# Reshaping a minibinder against CasB

A helical lysine, with an aspartate for its neighbour and tyrosines nearby, marks this site on the putative CRISPR system CASCADE complex protein CasB from Anaerococcus. A 64-residue minibinder was modelled against it, and each variant was built on the running best and compared with it. Every structure and effect on binding described here came from computation, not experiment.

Target sequence: MNKETNVYKTSKHILTYLENTKKESSTKAILAQLRNSINKDLGENIESLAFIFSMIPEDKLGTGKNLNYYEQTILTTLQLYAIYQQGVDRSVIYRNEDFPYKSLGQSLRSLRNPEDKSANKSVDLRFNSLISSPNYRMLEYRLRQIIKLLKAKSEEQVDFFSLSNDLYAYLLGDVNPIRIKWARDYYWNITR

Starting binder: RVLTEADAAEFFQQFGIDEEDFDDRPEAIVRLVRRHFPDYTIPGGEDELRRFLLRVLRRRRARR

Structure prediction before any mutation:
């Protein structure tokens, strides 16, 4: 769904702050903490969690031992951003007033060569593996791998706000609509 | 046994779901509720469950 949902707006607020301040030492430390928080227990991630909890709406904060789905979505989105922007001076966030939404499938399409289908076999296998992920943990892992590939092979800007909305929908159980949306956008072929 | 408003409210807090989320994805959230509460009796059909959940979400919004 292309809409400025609650999680979209929160992601936009946080990422705009981080992008605008990314040269400051305090922001560099936050981004490093976010990258270091990957695959670690909550107790090992206190600094990253403190930042996240300070930035999300109070009525969205969880009360249990584990992050709720909203909190997990924000953490995943920020971790992906922290990876994608590392060592990049240009803005990595997609923004467009006329076409405000760009799905992950659209961004990943930049890895395909429409003129040589045989060259796409490897990236297409990675993409198909991503959308066929059996659970959120595997989706996260495969997202990290493919976004590193996108970073290495392109200067593509990513709509992290729409991505957060898709991830939250995934966690809430809307898995197939997200898979279909990303696949349709990835395999879109203007020359054919 | 019977899904209460307190059970639903705790569920919404645990998952970070508000009224806007439900308006955006009502079928997904209903499926999530059924999966989370497999042994609970949910009175009425799907429409009754949807109305019940929306009422709980509106009460949570009003308290904030």
């Amino acid at each position: 769904m292309n809409k400025e949902t609650n999680v979209y707006k929160t992601s936009k607020h946080i990422l705009t702050y981080l992008e605008n301040t990314k040269k400051e030492s305090s922001t560099k430390a936050i981004l490093a903490q976010l990258r270091n928080s990957i695959n670690k227990d909550l107790g090992e991630n206190i600094e990253s969690l403190a930042f996240i909890f300070s930035m999300i709406p109070e009525d969205k904060l969880g009360t249990g031992k584990n992050l709720n789905y909203y909190e997990q979505t924000i953490l995943t989105t920020l971790q992906l951003y922290a990876i994608y922007q590392q060592g990049v001076d240009r803005s990595v966030i997609y923004r467009n007033e006329d076409f405000p939404y760009k799905s992950l499938g659209q961004s990943l399409r930049s890895l395909r060569n429409p003129e040589d289908k045989s060259a796409n076999k490897s990236v297409d296998l990675r993409f198909n593996s991503l959308i066929s992920s059996p659970n959120y943990r595997m989706l996260e892992y495969r997202l990290r791998q493919i976004i590193k590939l996108l970073k290495a092979k392109s200067e593509e800007q990513v709509d992290f706000f729409s991505l957060s909305n898709d991830l939250y929908a995934y966690l809430l159980g809307d898995v197939n609509p997200i898979r279909i949306k990303w696949a349709r956008d990835y395999y879109w072929n203007i020359t054919r | 046994r019977v899904l209460t408003e307190a059970d639903a409210a705790e569920f919404f807090q645990q998952f970070g779901i508000d009224e806007e989320d439900f308006d955006d994805r009502p079928e997904a959230i209903v499926r999530l509720v059924r999966r989370h509460f497999p042994d609970y009796t949910i009175p009425g059909g799907e429409d009754e469950l949807r109305r019940f959940l929306l009422r709980v979400l509106r009460r949570r919004r009003a308290r904030r």

In the starting model, binder D18 and D21 formed salt bridges with target K60, while the backbone of binder G16 hydrogen-bonded to K60 and Y168. Binder F15 lay against target Y69, and binder R31 paired with target D174. All substitutions below are in the binder.

## 1. G16A/R31S/L32D

This variant ranked lower than the starting design and was dropped. It yielded no reliable pose, so its contacts could not be read. It altered the hydrogen-bonding glycine, removed the arginine facing target D174 and put a charge near target Y69 and L172; any of these could have been responsible.

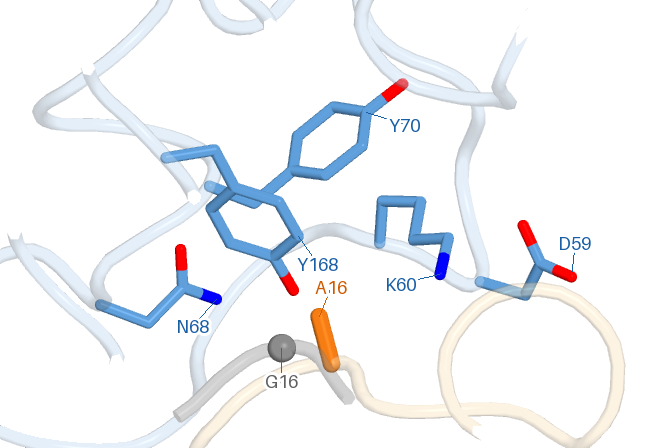
G16A near target K60, Y70 and Y168, with the old side chain gray, the new one orange and target residues blue. Throughout, dashed lines are the polar contacts of just the one model drawn; a bond that most other predictions lack is treated as absent in the text.

## 2. A28Y

Predicted affinity fell with A28Y. The alanine, in helix 3, had only grazed target L172 and D174. A tyrosine may be too bulky there, but without a dependable pose that remained a guess.

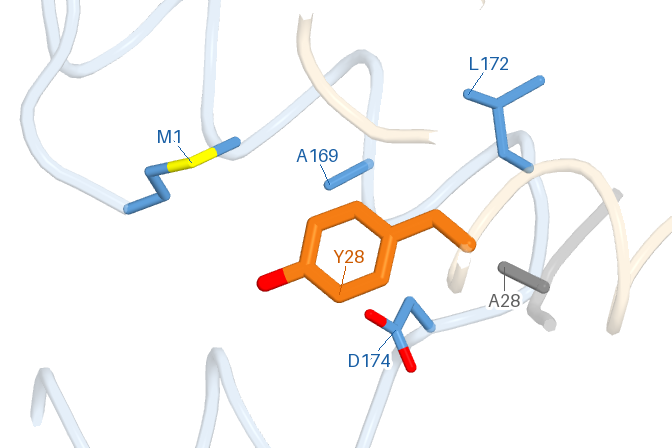
A28Y with target M1, A169, L172 and D174.

## 3. Q14N

Q14N left the ranking about where it was and was not kept. Both amides, at the end of the binder's first helical stretch, merely brushed target N68 and Y69. The backbone of binder Q13 gained a hydrogen bond to N68, without evident benefit.

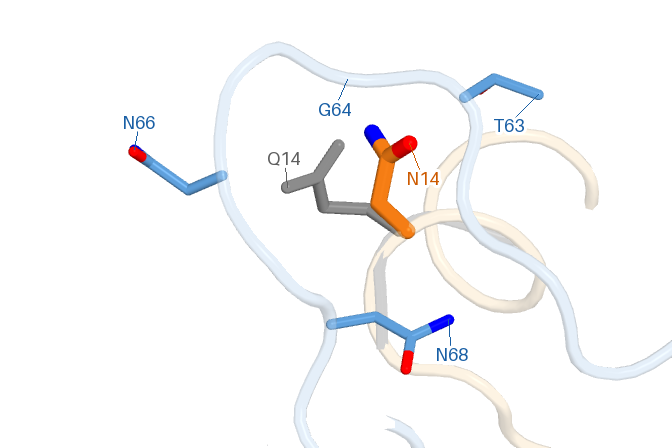
Q14N beside target T63, G64, N66 and N68.

## 4. F15A

With F15A, predicted affinity rose sharply, and the variant became the running best. Alanine still rested against target Y69 from helix 1, as phenylalanine had. Elsewhere, binder Q13 lost its hydrogen bond to the target L61 backbone, and binder D18 stopped leaning on K60. These losses do not explain the gain; perhaps the ring had crowded a spot where a methyl group suffices.

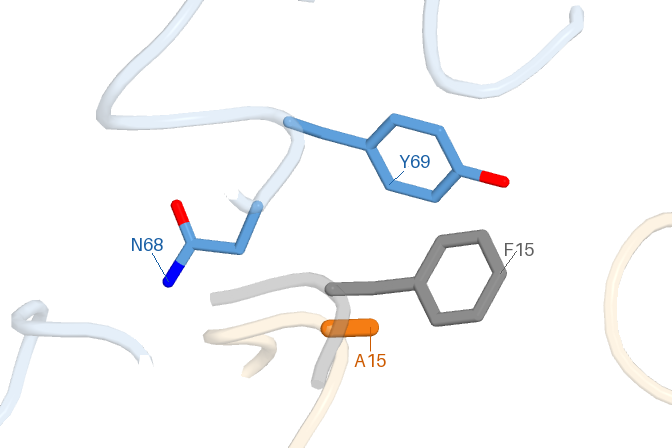
F15A next to target N68 and Y69.

## 5. L32A

L32A ranked higher and was carried forward with F15A. Leucine in helix 3 had by now been pressing on both target Y69 and L172, whereas alanine kept only L172. New hydrogen bonds joined the binder Q14 and target Y69 backbones, and the binder A15 backbone and target Y168. Binder Q13 regained its bond to L61, although D21 let go of Y168. The smaller side chain plausibly let helix 1 settle closer to the target.

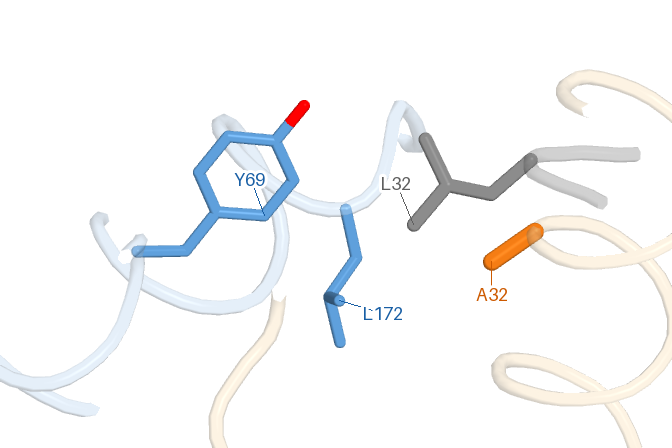
L32A with target Y69 and L172.

## 6. D21E

Predicted affinity dropped steeply with D21E, so aspartate stayed. The glutamate in helix 2 preserved the salt bridge with target K60 and added contact with Y168. However, binder E20 lost its salt bridge with target K9, and binder D24 no longer nestled against K3. The extra methylene may have nudged this acidic helix out of position: equal charge does not guarantee equal geometry.

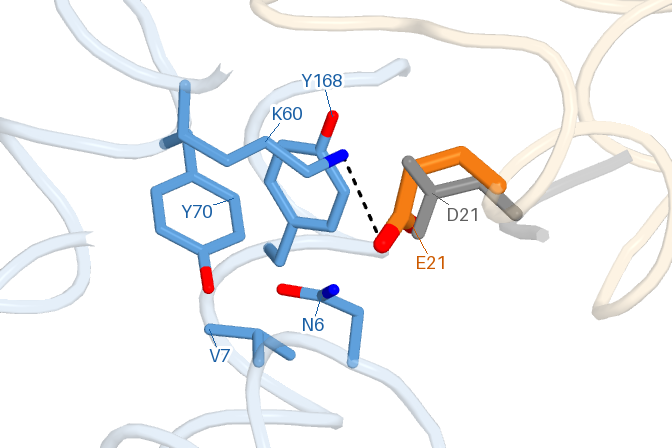
D21E among target N6, K60, Y70 and Y168.

## 7. R31Y

The R31Y variant ranked far lower and was discarded. Tyrosine lay against target G173 but could not replace the arginine's salt bridge with D174. Binder R35, a turn further along helix 3, also lost its bridge to D174 and its hydrogen bonds to the L172 and G173 backbones. The two arginines seem to hold this acidic loop together as a pair.

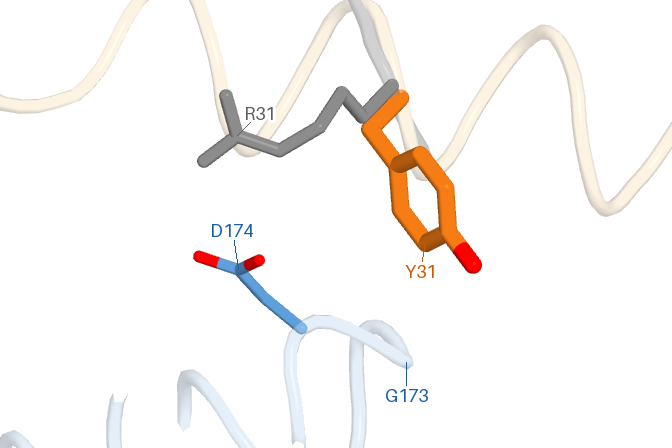
R31Y beside target G173 and D174.

## 8. Q14R/D18T/R25M

Together these raised predicted affinity, and all three entered the running best. R14 kept the backbone hydrogen bond to target Y69. In a binder loop, D18 had paired with target K60 but sat close to the like-charged D59; neutral threonine fitted against both. In the next loop, methionine retained the arginine's contact with target M1 and Y168 while giving up hydrogen bonds to T5 and N165. The binder A15 backbone also bonded to that of target Y70, and the D24 backbone to K3. Relief of charge repulsion is an attractive explanation, but no substitution could be credited alone.

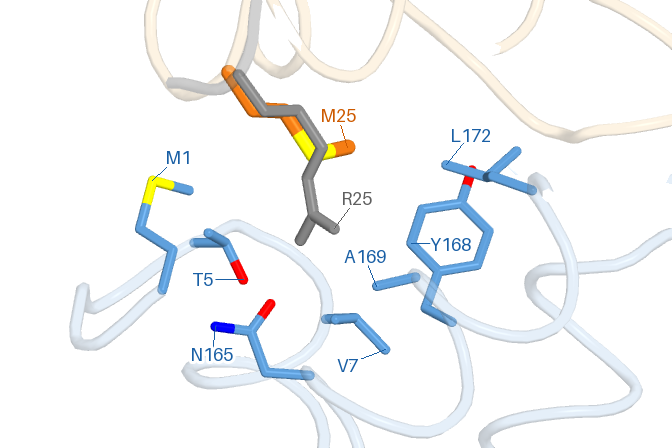
R25M with target M1, T5, N165 and Y168.

## 9. G16I/E20Q/A32M

This combination ranked below the running best and was set aside. The pose shifted: I16 pressed against target K60, G62 and N68 but lost the backbone bond to Y168. Q20 still touched target N6, without the glutamate's hydrogen bond to it or salt bridge with K9, and M32 stayed on L172. The backbone bonds from binder R14 and A15 to target Y69 and Y70 disappeared. Added bulk, lost charge or both could account for the decline.

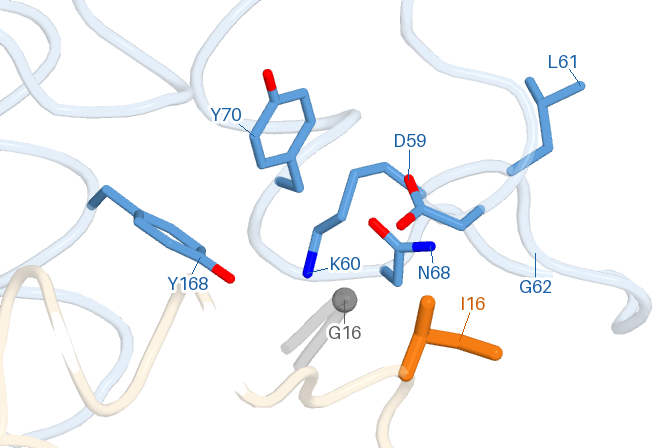
G16I near target K60, G62, N68 and Y168.

## 10. A15N

A15N brought a large fall in predicted affinity, and alanine was retained. A15 had lain against target Y69, with its backbone bonded to Y70 and Y168. Asparagine only skimmed N68 and Y69, and neighbouring backbone bonds from binder R14 to Y69 and G16 to Y168 were lost too. Taken with the phenylalanine result, this suggests that position 15 has little room beyond a methyl group.

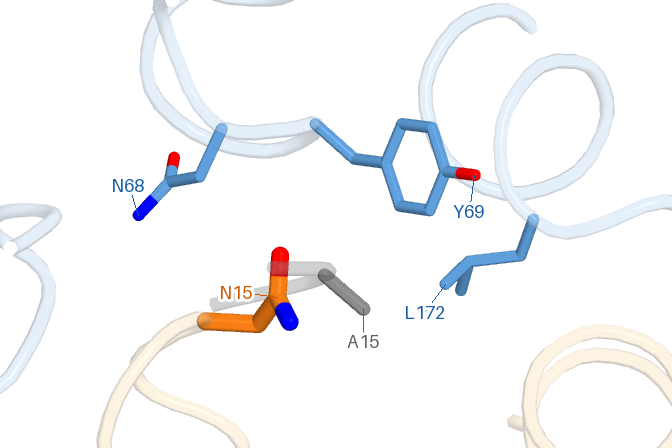
A15N with target N68, Y69 and L172.

## 11. Q13E

The ranking was essentially unchanged by Q13E, which was not adopted. By this stage the glutamine in helix 1 made only glancing contact with the target loop around T63. Glutamate hydrogen-bonded to T63 and its backbone, but such exposed bonds may gain little over bonds to water.

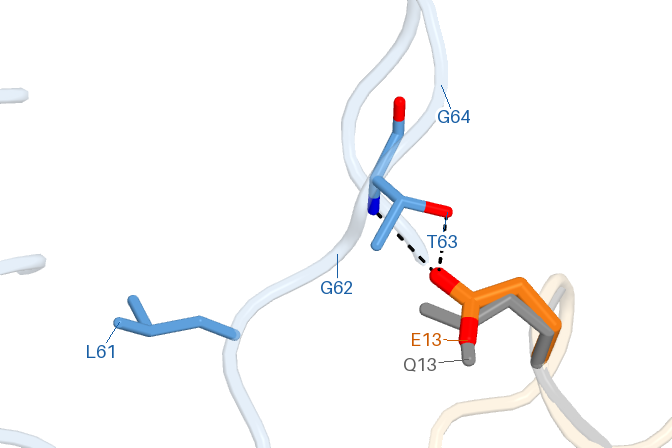
Q13E beside target L61, G62, T63 and G64.

## 12. D47A

Predicted affinity held roughly level with D47A, and the running best stood. Neither residue at this helix 4 position touched the target consistently. Binder T18 picked up a hydrogen bond to target K60 and Q13 met T63, to no clear effect.

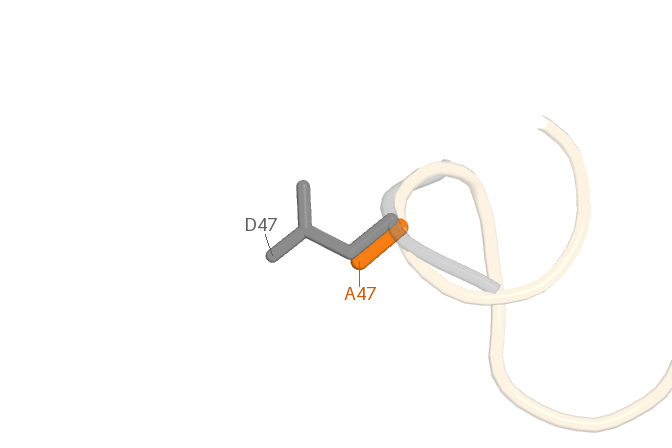
D47A, with no target residue close enough to draw.

## 13. I42E

I42E ranked lower and was left behind. This loop position had no lasting target contact before or after, yet binder T18 slipped off target D59 while bonding to K60, and the D24 backbone lost its bond to K3. The contacts offer no direct cause; replacing a hydrophobic residue with a charge may have disturbed the binder's own fold.

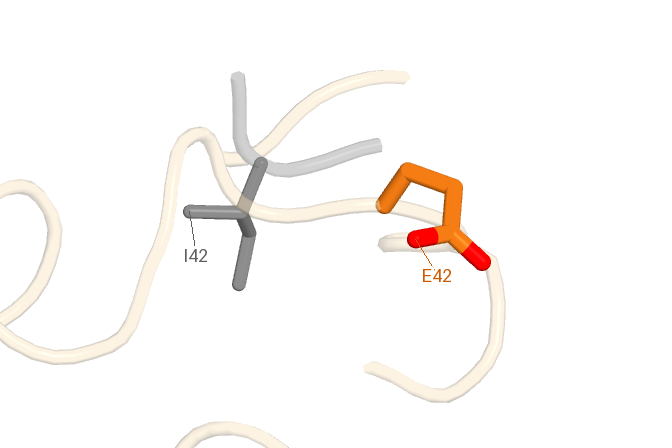
I42E, with the old binder laid onto the new pose and no target residue close enough to draw.

## 14. G44M/L54R/R58E

These substitutions made no appreciable difference to the ranking and were not kept. Position 44 in a loop and positions 54 and 58 in helix 4 all stayed off the interface, which probably explains why such large chemical changes were tolerated.

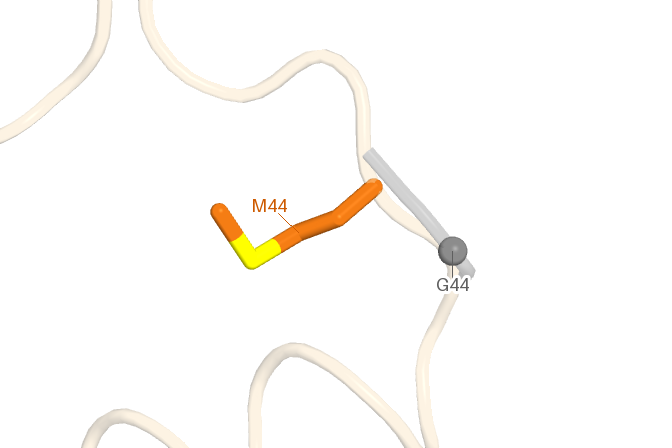
G44M, with no target residue near enough to show.

## 15. G16P/T18D/R64L

Predicted affinity fell a long way, leaving the running best in place. Proline kept a backbone bond to target K60 and touched N68 and Y70, but the bond to Y168 vanished, as did the hold of binder A15 on Y69, Y70 and Y168. D18 again approached the like-charged target D59, now without a salt bridge to K60. Position 64 stayed clear of the target. Positions 16 and 18 are thus the likelier culprits, though neither was isolated.

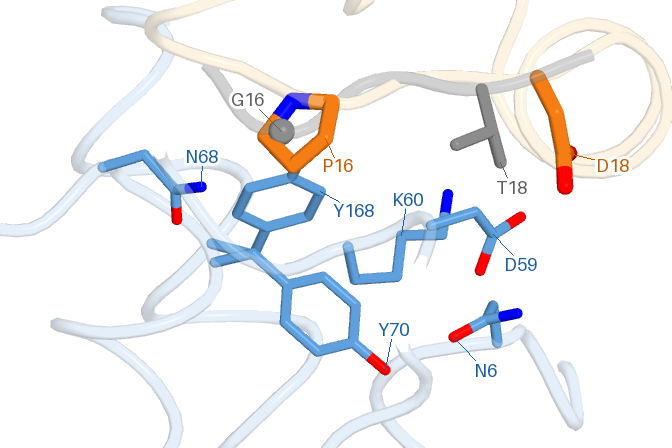
G16P and T18D among target D59, K60, N68, Y70 and Y168.

## 16. R14P

The R14P variant ranked lower, so arginine remained. The backbone bond to target Y69 survived, but neighbouring binder A15 lost its contact with Y69 and its bond to Y70. Since glutamine, asparagine and arginine had all been accommodated here, proline's rigid backbone was the probable cause.

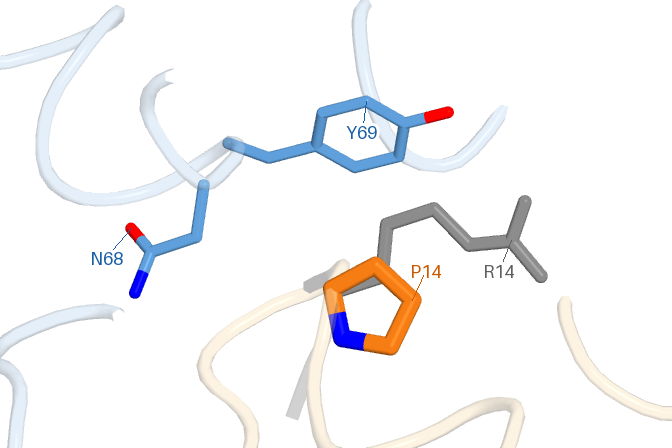
R14P next to target N68 and Y69.

## What this target wants

The overall best was variant 8, carrying Q14R/F15A/D18T/R25M/L32A. It ranked far higher than the start, with a confidently predicted interface.

Final binder: RVLTEADAAEFFQRAGITEEDFDDMPEAIVRAVRRHFPDYTIPGGEDELRRFLLRVLRRRRARR

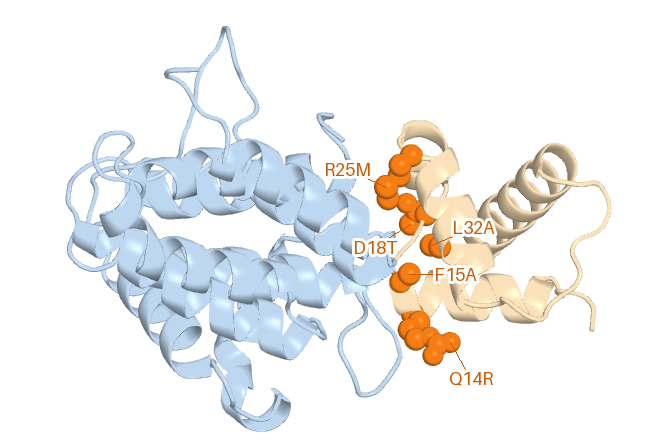
The final complex, with the target pale blue, the binder pale orange and side chains that differ from the start as orange spheres.

The predictions favor a close backbone approach by binder residues 14 to 16 to target K60, Y69, Y70 and Y168. That means alanine at 15, alanine at 32 against target L172, and probably glycine at 16, although glycine was only replaced alongside other changes. They also favor charged partners on either side: binder E20, D21 and D24 for target K9, K60 and K3, and binder R31 and R35 for target D174. Neutral T18 against target D59 and K60, and hydrophobic M25 against M1 and Y168, are supported only as part of a joint change.

The modelled outcomes argue against larger side chains at 15 and 28, proline at 14, glutamate at 21 and loss of the arginine at 31, and less firmly against an acid at 18. Helix 4 appears permissive, but I42 is best kept even though it lies off the interface.